Biochemist: The target is a bacterial DUF4325 domain-containing protein: MDIQLNKLIGDRCITAEQGQKLLAEIEPRLLAGENVTIDLTGIKTLLSLFLNNAIGPLFKHFDREQLDRLLSYANPSDSQRLTLDLILKNAEAYHRNPATKKAVDDTLARILEEMNI

The starting nanobody, numbered sequentially along its chain, is: QVQLVESGGGLVQAGGSLRLSCAVSGRTYDDYRTGWFRQAPGKEREFVATINQDDDSILYADSVKGRFTISRDTAKNMVFLQMNSLKIEDTALYYCAVLTVHFGFSGELEVRIDYWGQGTQVTVSS

Here is the predicted structure of the unmutated complex.
């Protein structure tokens, strides 16, 4: 299965809502055991907020090895590859490592307690 | 577009209980938290409790631990706050909110409040 990201989202991948749109396309296929390729041709902007919402949640169902086998990225720039690697590393650590999840959740509790809103 | 409607507020004596409800309508995303915040007169809005939509992870403010319980009904797209052993200092306008939590490029944890409800008043009397 080949997904042309610029046709699905556009050339600027910025928002959480755009990320959830990509997740909705790929998650059912990945859960079914299908291989998915996300083609990054024509993408000019690829922000962490988008990626955290598009691929991060997959770690609820997959470990890194499974995800690397099923999901691939075509034509990333060097900077896009770096961004993807950082987001994948952080998301894997959060979802798959209980000590990391607890530390992050403890930090979240402190952030929420200290927010002035 | 998401809309949040709180209900269940009212006047209650100290030591009493109330149950707040939040109806969530419109498109919601996986990987969000629904939570409760409150604002007492003359104070900033403060965190009360959140529940993660996907794994049911729950966080409480220290001031409410052991007294308040957050829960959800996924089929009805509802979130609840059971408030027991109410104190006068719990008097506030209580807001339901939808928030996302994500990592920035440097690995820092970032929280964004995406939607707010209108609020429901809880007044605790002596």
């Amino acid at each position: 299965m080949d997904i042309q990201l610029n046709k699905l989202i556009g050339d600027r991948c910025i928002t959480a809502e755009q990320g959830q749109k990509l997740l909705a396309e790929i998650e059912p296929r990945l859960l079914a055991g299908e291989n998915v390729t996300i083609d990054l041709t024509g993408i000019k902007t690829l922000l962490s907020l988008f990626l955290n919402n598009a691929i991060g949640p997959l770690f609820k169902h997959f470990d890194r090895e499974q995800l690397d086998r099923l999901l691939s990225y075509a034509n990333p720039s060097d900077s896009q590859r770096l961004t993807l690697d950082l987001i994948l590393k952080n998301a894997e650590a959060y979802h798959r490592n209980p000590a990391t999840k607890k530390a992050v959740d403890d930090t979240l509790a402190r952030i929420l307690e200290e927010m002035n809103i | 577009q998401v809309q949040l409607v709180e209900s269940g507020g009212g006047l209650v004596q100290a030591g009493g209980s109330l149950r707040l409800s939040c109806a969530v309508s419109g498109r919601t995303y996986d990987d969000y938290r629904t939570g409760w915040f409150r604002q007492a007169p003359g104070k900033e809005r403060e965190f009360v409790a959140t529940i993660n939509q996907d794994d049911d992870s729950i966080l409480y403010a220290d001031s409410v631990k052991g007294r308040f319980t957050i829960s959800r009904d996924t089929a009805k797209n509802m979130v609840f706050l059971q408030m027991n052993s109410l104190k006068i200092e719990d008097t506030a306008l209580y807001y339901c909110a939808v928030l996302t939590v994500h990592f920035g490029f440097s690995g820092e944890l970032e929280v964004r409040i995406d939607y707010w409800g209108q609020g429901t008043q809880v007044t605790v009397s002596s």

Where do they meet?

Structural biologist: On a mostly helical surface. CDR1 lies near target Q20 and P57, CDR2 near K60 and K101, and CDR3 stretches from target L47 to the helix carrying V104 and L108. The framework meets the target's C-terminal tail. All structures and outcomes here are computed, not measured.

Biochemist: Is D54I with L59N bad news for binding?

Structural biologist: Yes, bad news, as predicted. In CDR2, D54 forms a salt bridge with target K60, and L59 rests against target L108 and A109. The mutant cannot be placed reliably. Losing either the charge or the hydrophobic contact could be responsible.

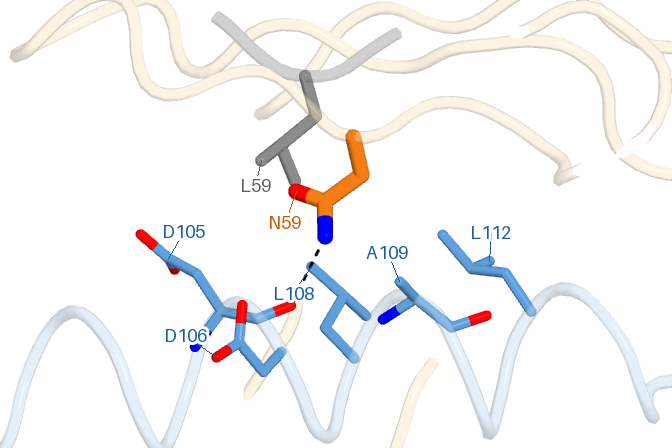
L59N near target D105, L108, A109 and L112, with the old side chain gray, the new one orange and target residues blue. Throughout, dashed lines are the polar contacts of just the one model drawn; the text counts only contacts that most of the models share.

Biochemist: Does G104T weaken or strengthen the grip?

Structural biologist: Neither, the modelled grip is essentially unchanged. This CDR3 glycine grazes target S48 and N90, and threonine only brushes S48. Binder V111 picks up target M115, but the parent sequence stays.

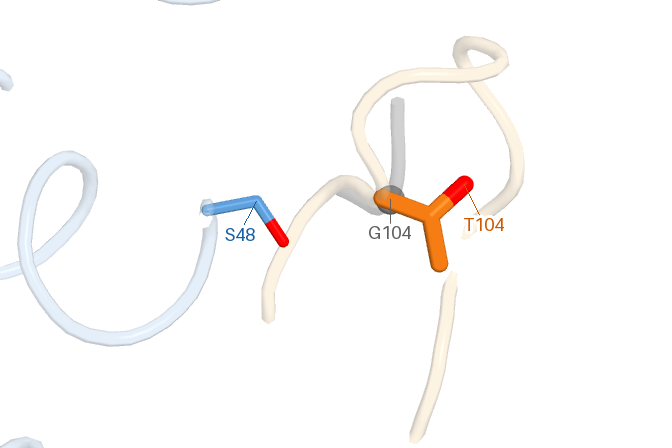
G104T beside target S48.

Biochemist: If the parent sequence acquires S57D, G104R and F105L, which way does binding move?

Structural biologist: Downward, the prediction says, with no dependable binding geometry. In CDR2, aspartate would sit near acidic target D105. In CDR3, arginine adds bulk near target S48, and leucine replaces a ring lying against target L47, S48 and T83. Any of these might hurt.

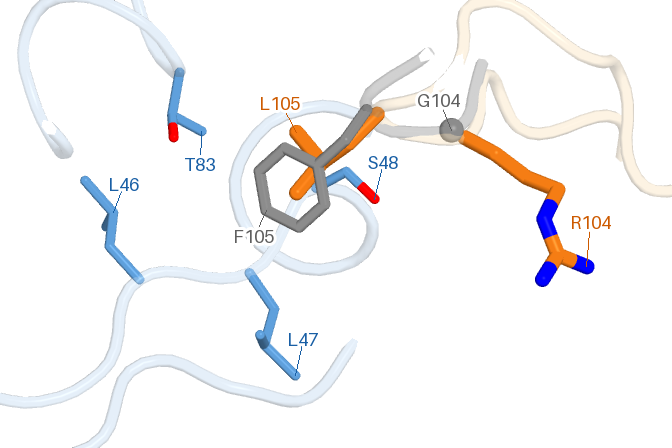
F105L and G104R with target L46, L47, S48 and T83.

Biochemist: Say we introduce L59M. Gain, loss, or no real change?

Structural biologist: No real predicted change. Methionine keeps leucine's contacts with target L108 and A109 and also reaches D105. Either hydrophobic side chain seems to serve, and leucine stays.

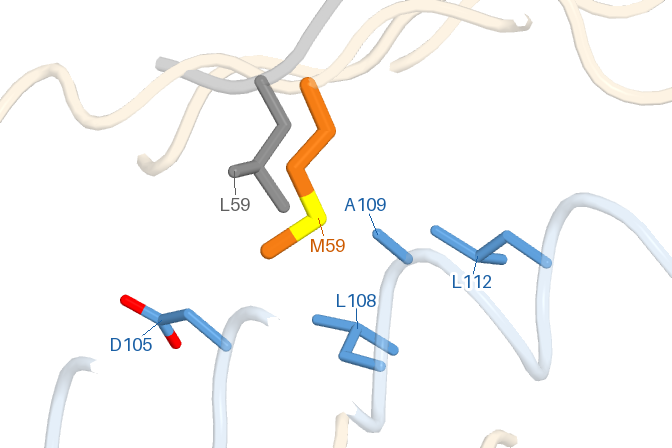
L59M with target D105, L108, A109 and L112.

Biochemist: Say whether D30S, D31S and S106T together raise binding.

Structural biologist: They do in the model, and this becomes the parent sequence. In CDR1, D30 sits near target E27, another negative charge, whereas S30 hydrogen-bonds to target Q20. S31 gives up packing against target P57 and a salt bridge to K60. In CDR3, T106 skims target L86 where serine has no lasting contact, and elsewhere binder L59 gains target D105. Relief of repulsion is plausible, but no substitution is isolated.

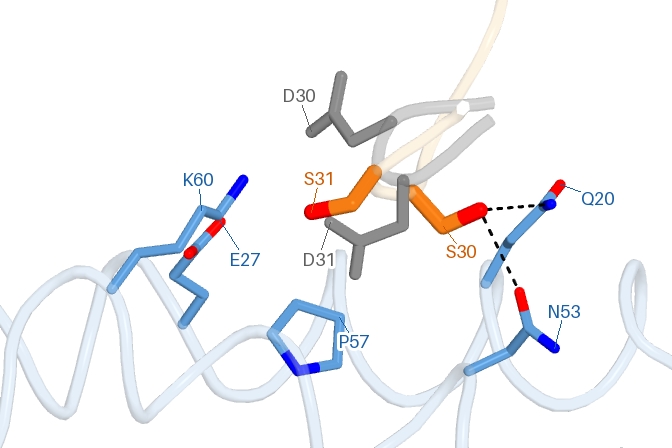
D30S and D31S with target Q20, E27, N53, P57 and K60.

Biochemist: Is L99I with L109S bad news?

Structural biologist: Yes, very bad news for predicted binding, with no credible complex. Both are in CDR3. L99 makes no consistent contact, but L109 nestles against target V104, T107, L108 and I111. Small, polar serine probably leaves that hydrophobic patch uncovered, though L99I may contribute.

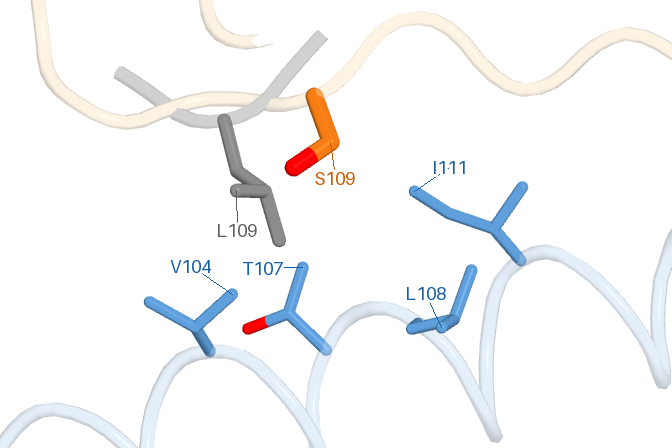
L109S facing target V104, T107, L108 and I111.

Biochemist: Do T28L and F105E weaken or strengthen the grip?

Structural biologist: They strengthen the computed grip, and both carry forward. Position 28 in CDR1 has no steady partner either way. At 105, phenylalanine's packing gives way to glutamate's hydrogen bonds with the backbone and side chain of target S48, suggesting that this spot welcomes an acceptor. Binder S31 also gains a hydrogen bond to target N53. The credit belongs to the pair.

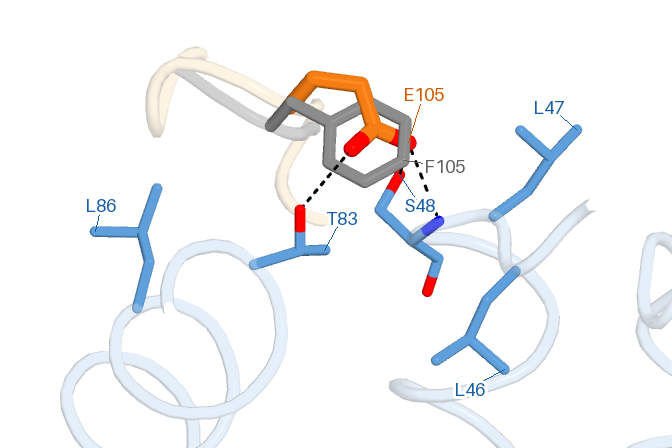
F105E with target L47, S48, T83 and L86.

Biochemist: If the parent sequence acquires D54G, where does binding go?

Structural biologist: Downward, by prediction. Glycine loses the packing and salt bridge with target K60, which suggests that this charge pair matters. CDR1 gains packing against target A24 and P57, but binder S31 loses its bond to N53.

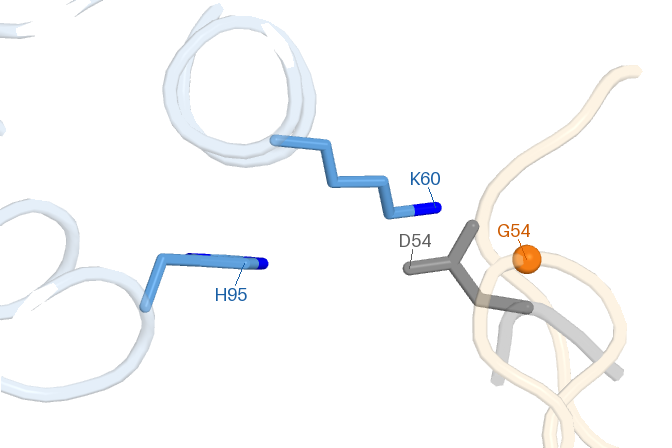
D54G with target K60 and H95.

Biochemist: Say we put L99Y, T100S and G104I into CDR3. Gain, loss, or no real change?

Structural biologist: A predicted loss. T100 leans against target L49, a contact serine lacks. The larger side chains add little: Y99 only grazes target L108 and L112, and I104 target S48 and L86. Binder F37 gains target L112. The lost L49 contact is one possible cause.

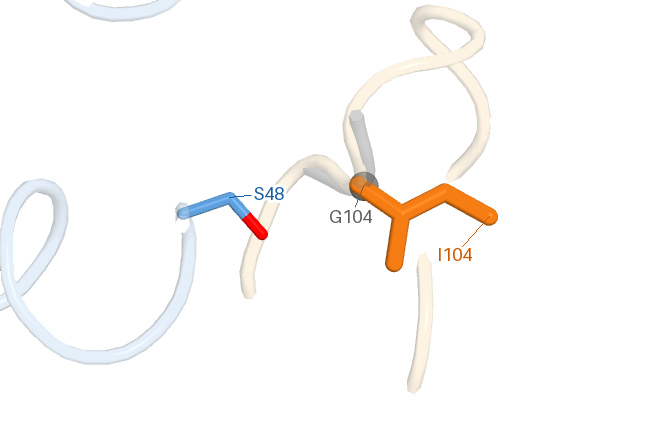
G104I beside target S48.

Biochemist: Say whether S57L raises binding.

Structural biologist: It doesn't; it lowers predicted binding. Serine hydrogen-bonds to target K101, while leucine lies against charged target D105, probably a poor match. The binder's R33 and D54 also lose packing against target L108 and K60 respectively, and its D55 loses a salt bridge to K101.

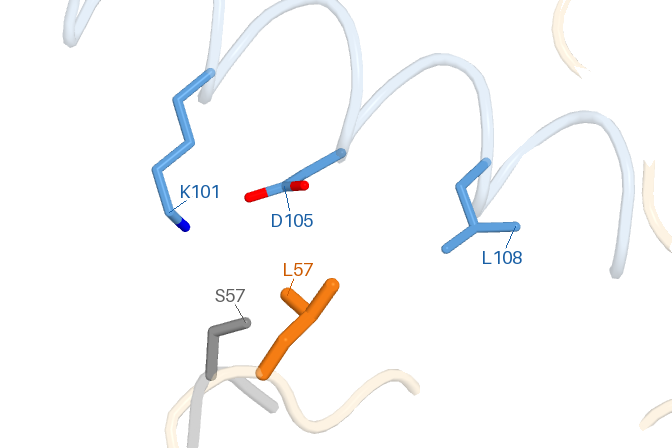
S57L with target K101, D105 and L108.

Biochemist: Is D55G bad news?

Structural biologist: No, the model calls it good news, and it joins the parent sequence. CDR2 loses both D55's salt bridge and S57's hydrogen bond to target K101, and binder V111 leaves target M115. However, binder Y29 gains target A16, and S30 gains hydrogen bonds to target Q20. Perhaps glycine's flexibility lets the loops settle, while an exposed salt bridge is often worth little.

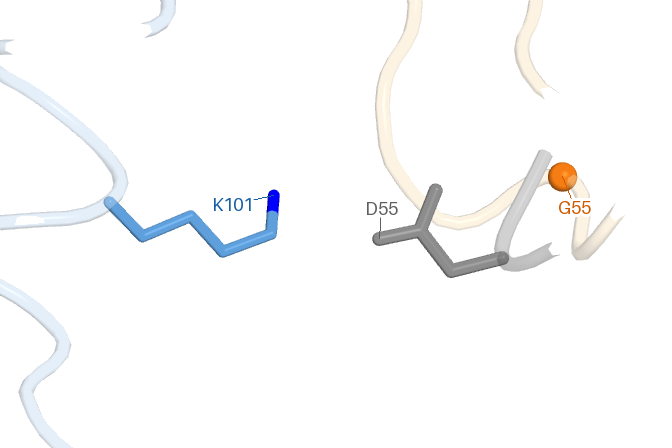
D55G beside target K101.

Biochemist: Does S57R weaken or strengthen the grip?

Structural biologist: It weakens the modelled grip. S57 now hydrogen-bonds to target D105. Arginine forms a salt bridge there, as does binder R33, and lies against target K101. Yet binder S30 and D56 lose backbone hydrogen bonds to target Q20 and K101, and D54 loses packing against target K60. As with leucine, bulk may displace the neighbours.

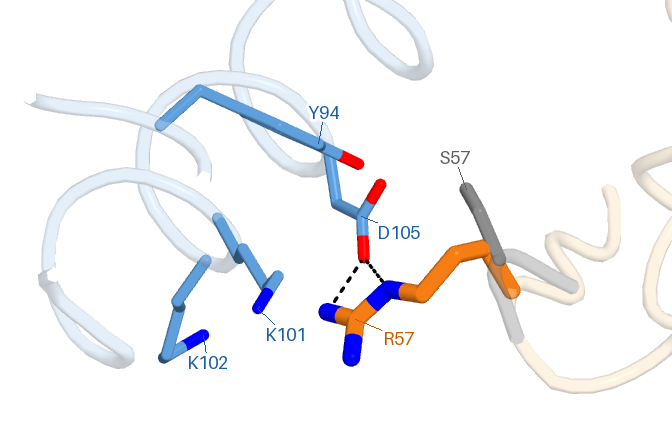
S57R with target Y94, K101, K102 and D105.

Biochemist: With D54H and F103E, which way would binding move?

Structural biologist: Sharply downward in the prediction, which finds no trustworthy arrangement. Histidine removes the negative partner of target K60. Glutamate puts a charge where CDR3's F103 ring fits against target N90, Y94 and V104. Both look costly, but their shares are unknown.

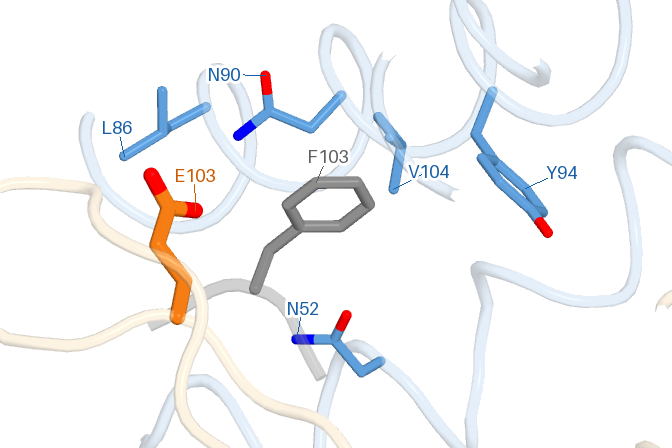
F103E, overlaid on the earlier design's pose, with target N52, N90, Y94 and V104.

Biochemist: Say we introduce S31N, T50V and L109E. Gain, loss, or no real change?

Structural biologist: A large predicted loss, with the mutant's placement uncertain. S31 hydrogen-bonds to target N53, and T50 in CDR2 just brushes target L112. L109 covers target V104 and L108, where burying a carboxylate should be expensive. Both mutants that replace L109 fare very poorly, although neither changes it alone.

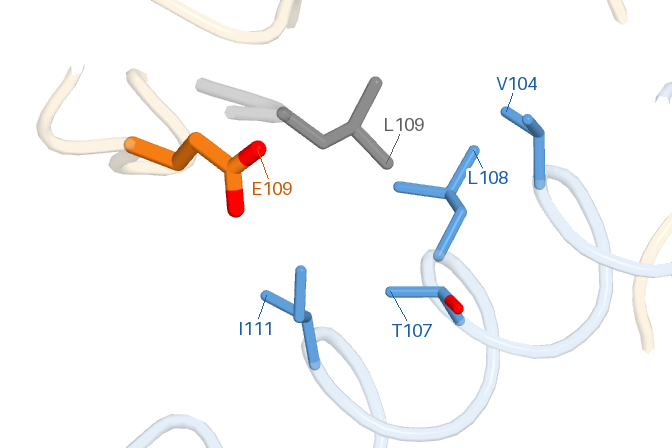
L109E, overlaid on the earlier design's pose, with target V104, T107, L108 and I111.

Biochemist: Say whether Y32H raises binding.

Structural biologist: It does, as computed, and it is kept. Neither residue at this CDR1 position steadily touches the target, so the contacts don't explain the gain.

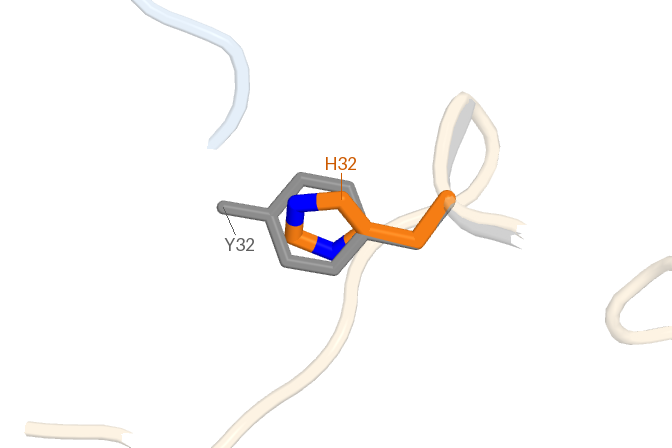
Y32H, with no target residue close enough to draw.

Biochemist: Which design is best overall?

Structural biologist: That last mutant, carrying T28L, D30S, D31S, Y32H, D55G, F105E and S106T. It has a confidently modelled interface and is predicted to bind far better than the start: QVQLVESGGGLVQAGGSLRLSCAVSGRLYSSHRTGWFRQAPGKEREFVATINQDGDSILYADSVKGRFTISRDTAKNMVFLQMNSLKIEDTALYYCAVLTVHFGETGELEVRIDYWGQGTQVTVSS

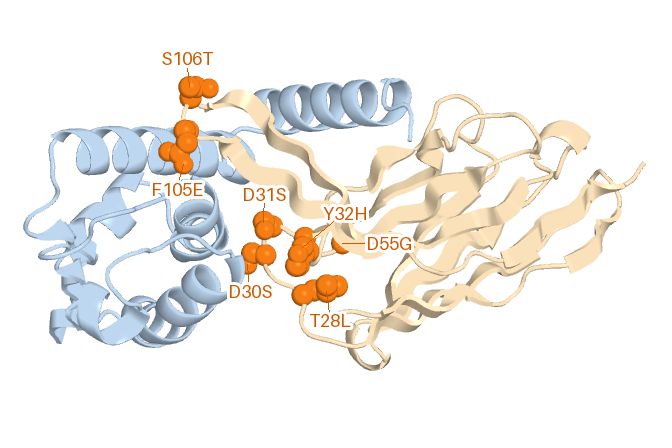
The final complex, with the target pale blue, the binder pale orange and side chains that differ from the start as orange spheres.

Biochemist: What does this target want from a binder?

Structural biologist: The predictions favor hydrophobic cover for the target's V104 and L108 helix, supplied by binder F103, L109 and leucine or methionine at 59. Framework residues F37, F47 and W116 cover target L112 and I117, though they remain untested.

Around that core, the predictions favor binder D54 paired with target K60, a small polar serine at 57 and glycine at 55. They also favor serines at 30 and 31 near target Q20 and N53, and glutamate at 105 bonding to target S48, although that evidence comes from combined substitutions.

They argue against bulk at binder position 57 and against removing D54. Polar or charged replacements for F103 or L109 also look best avoided, since they accompany the largest predicted losses.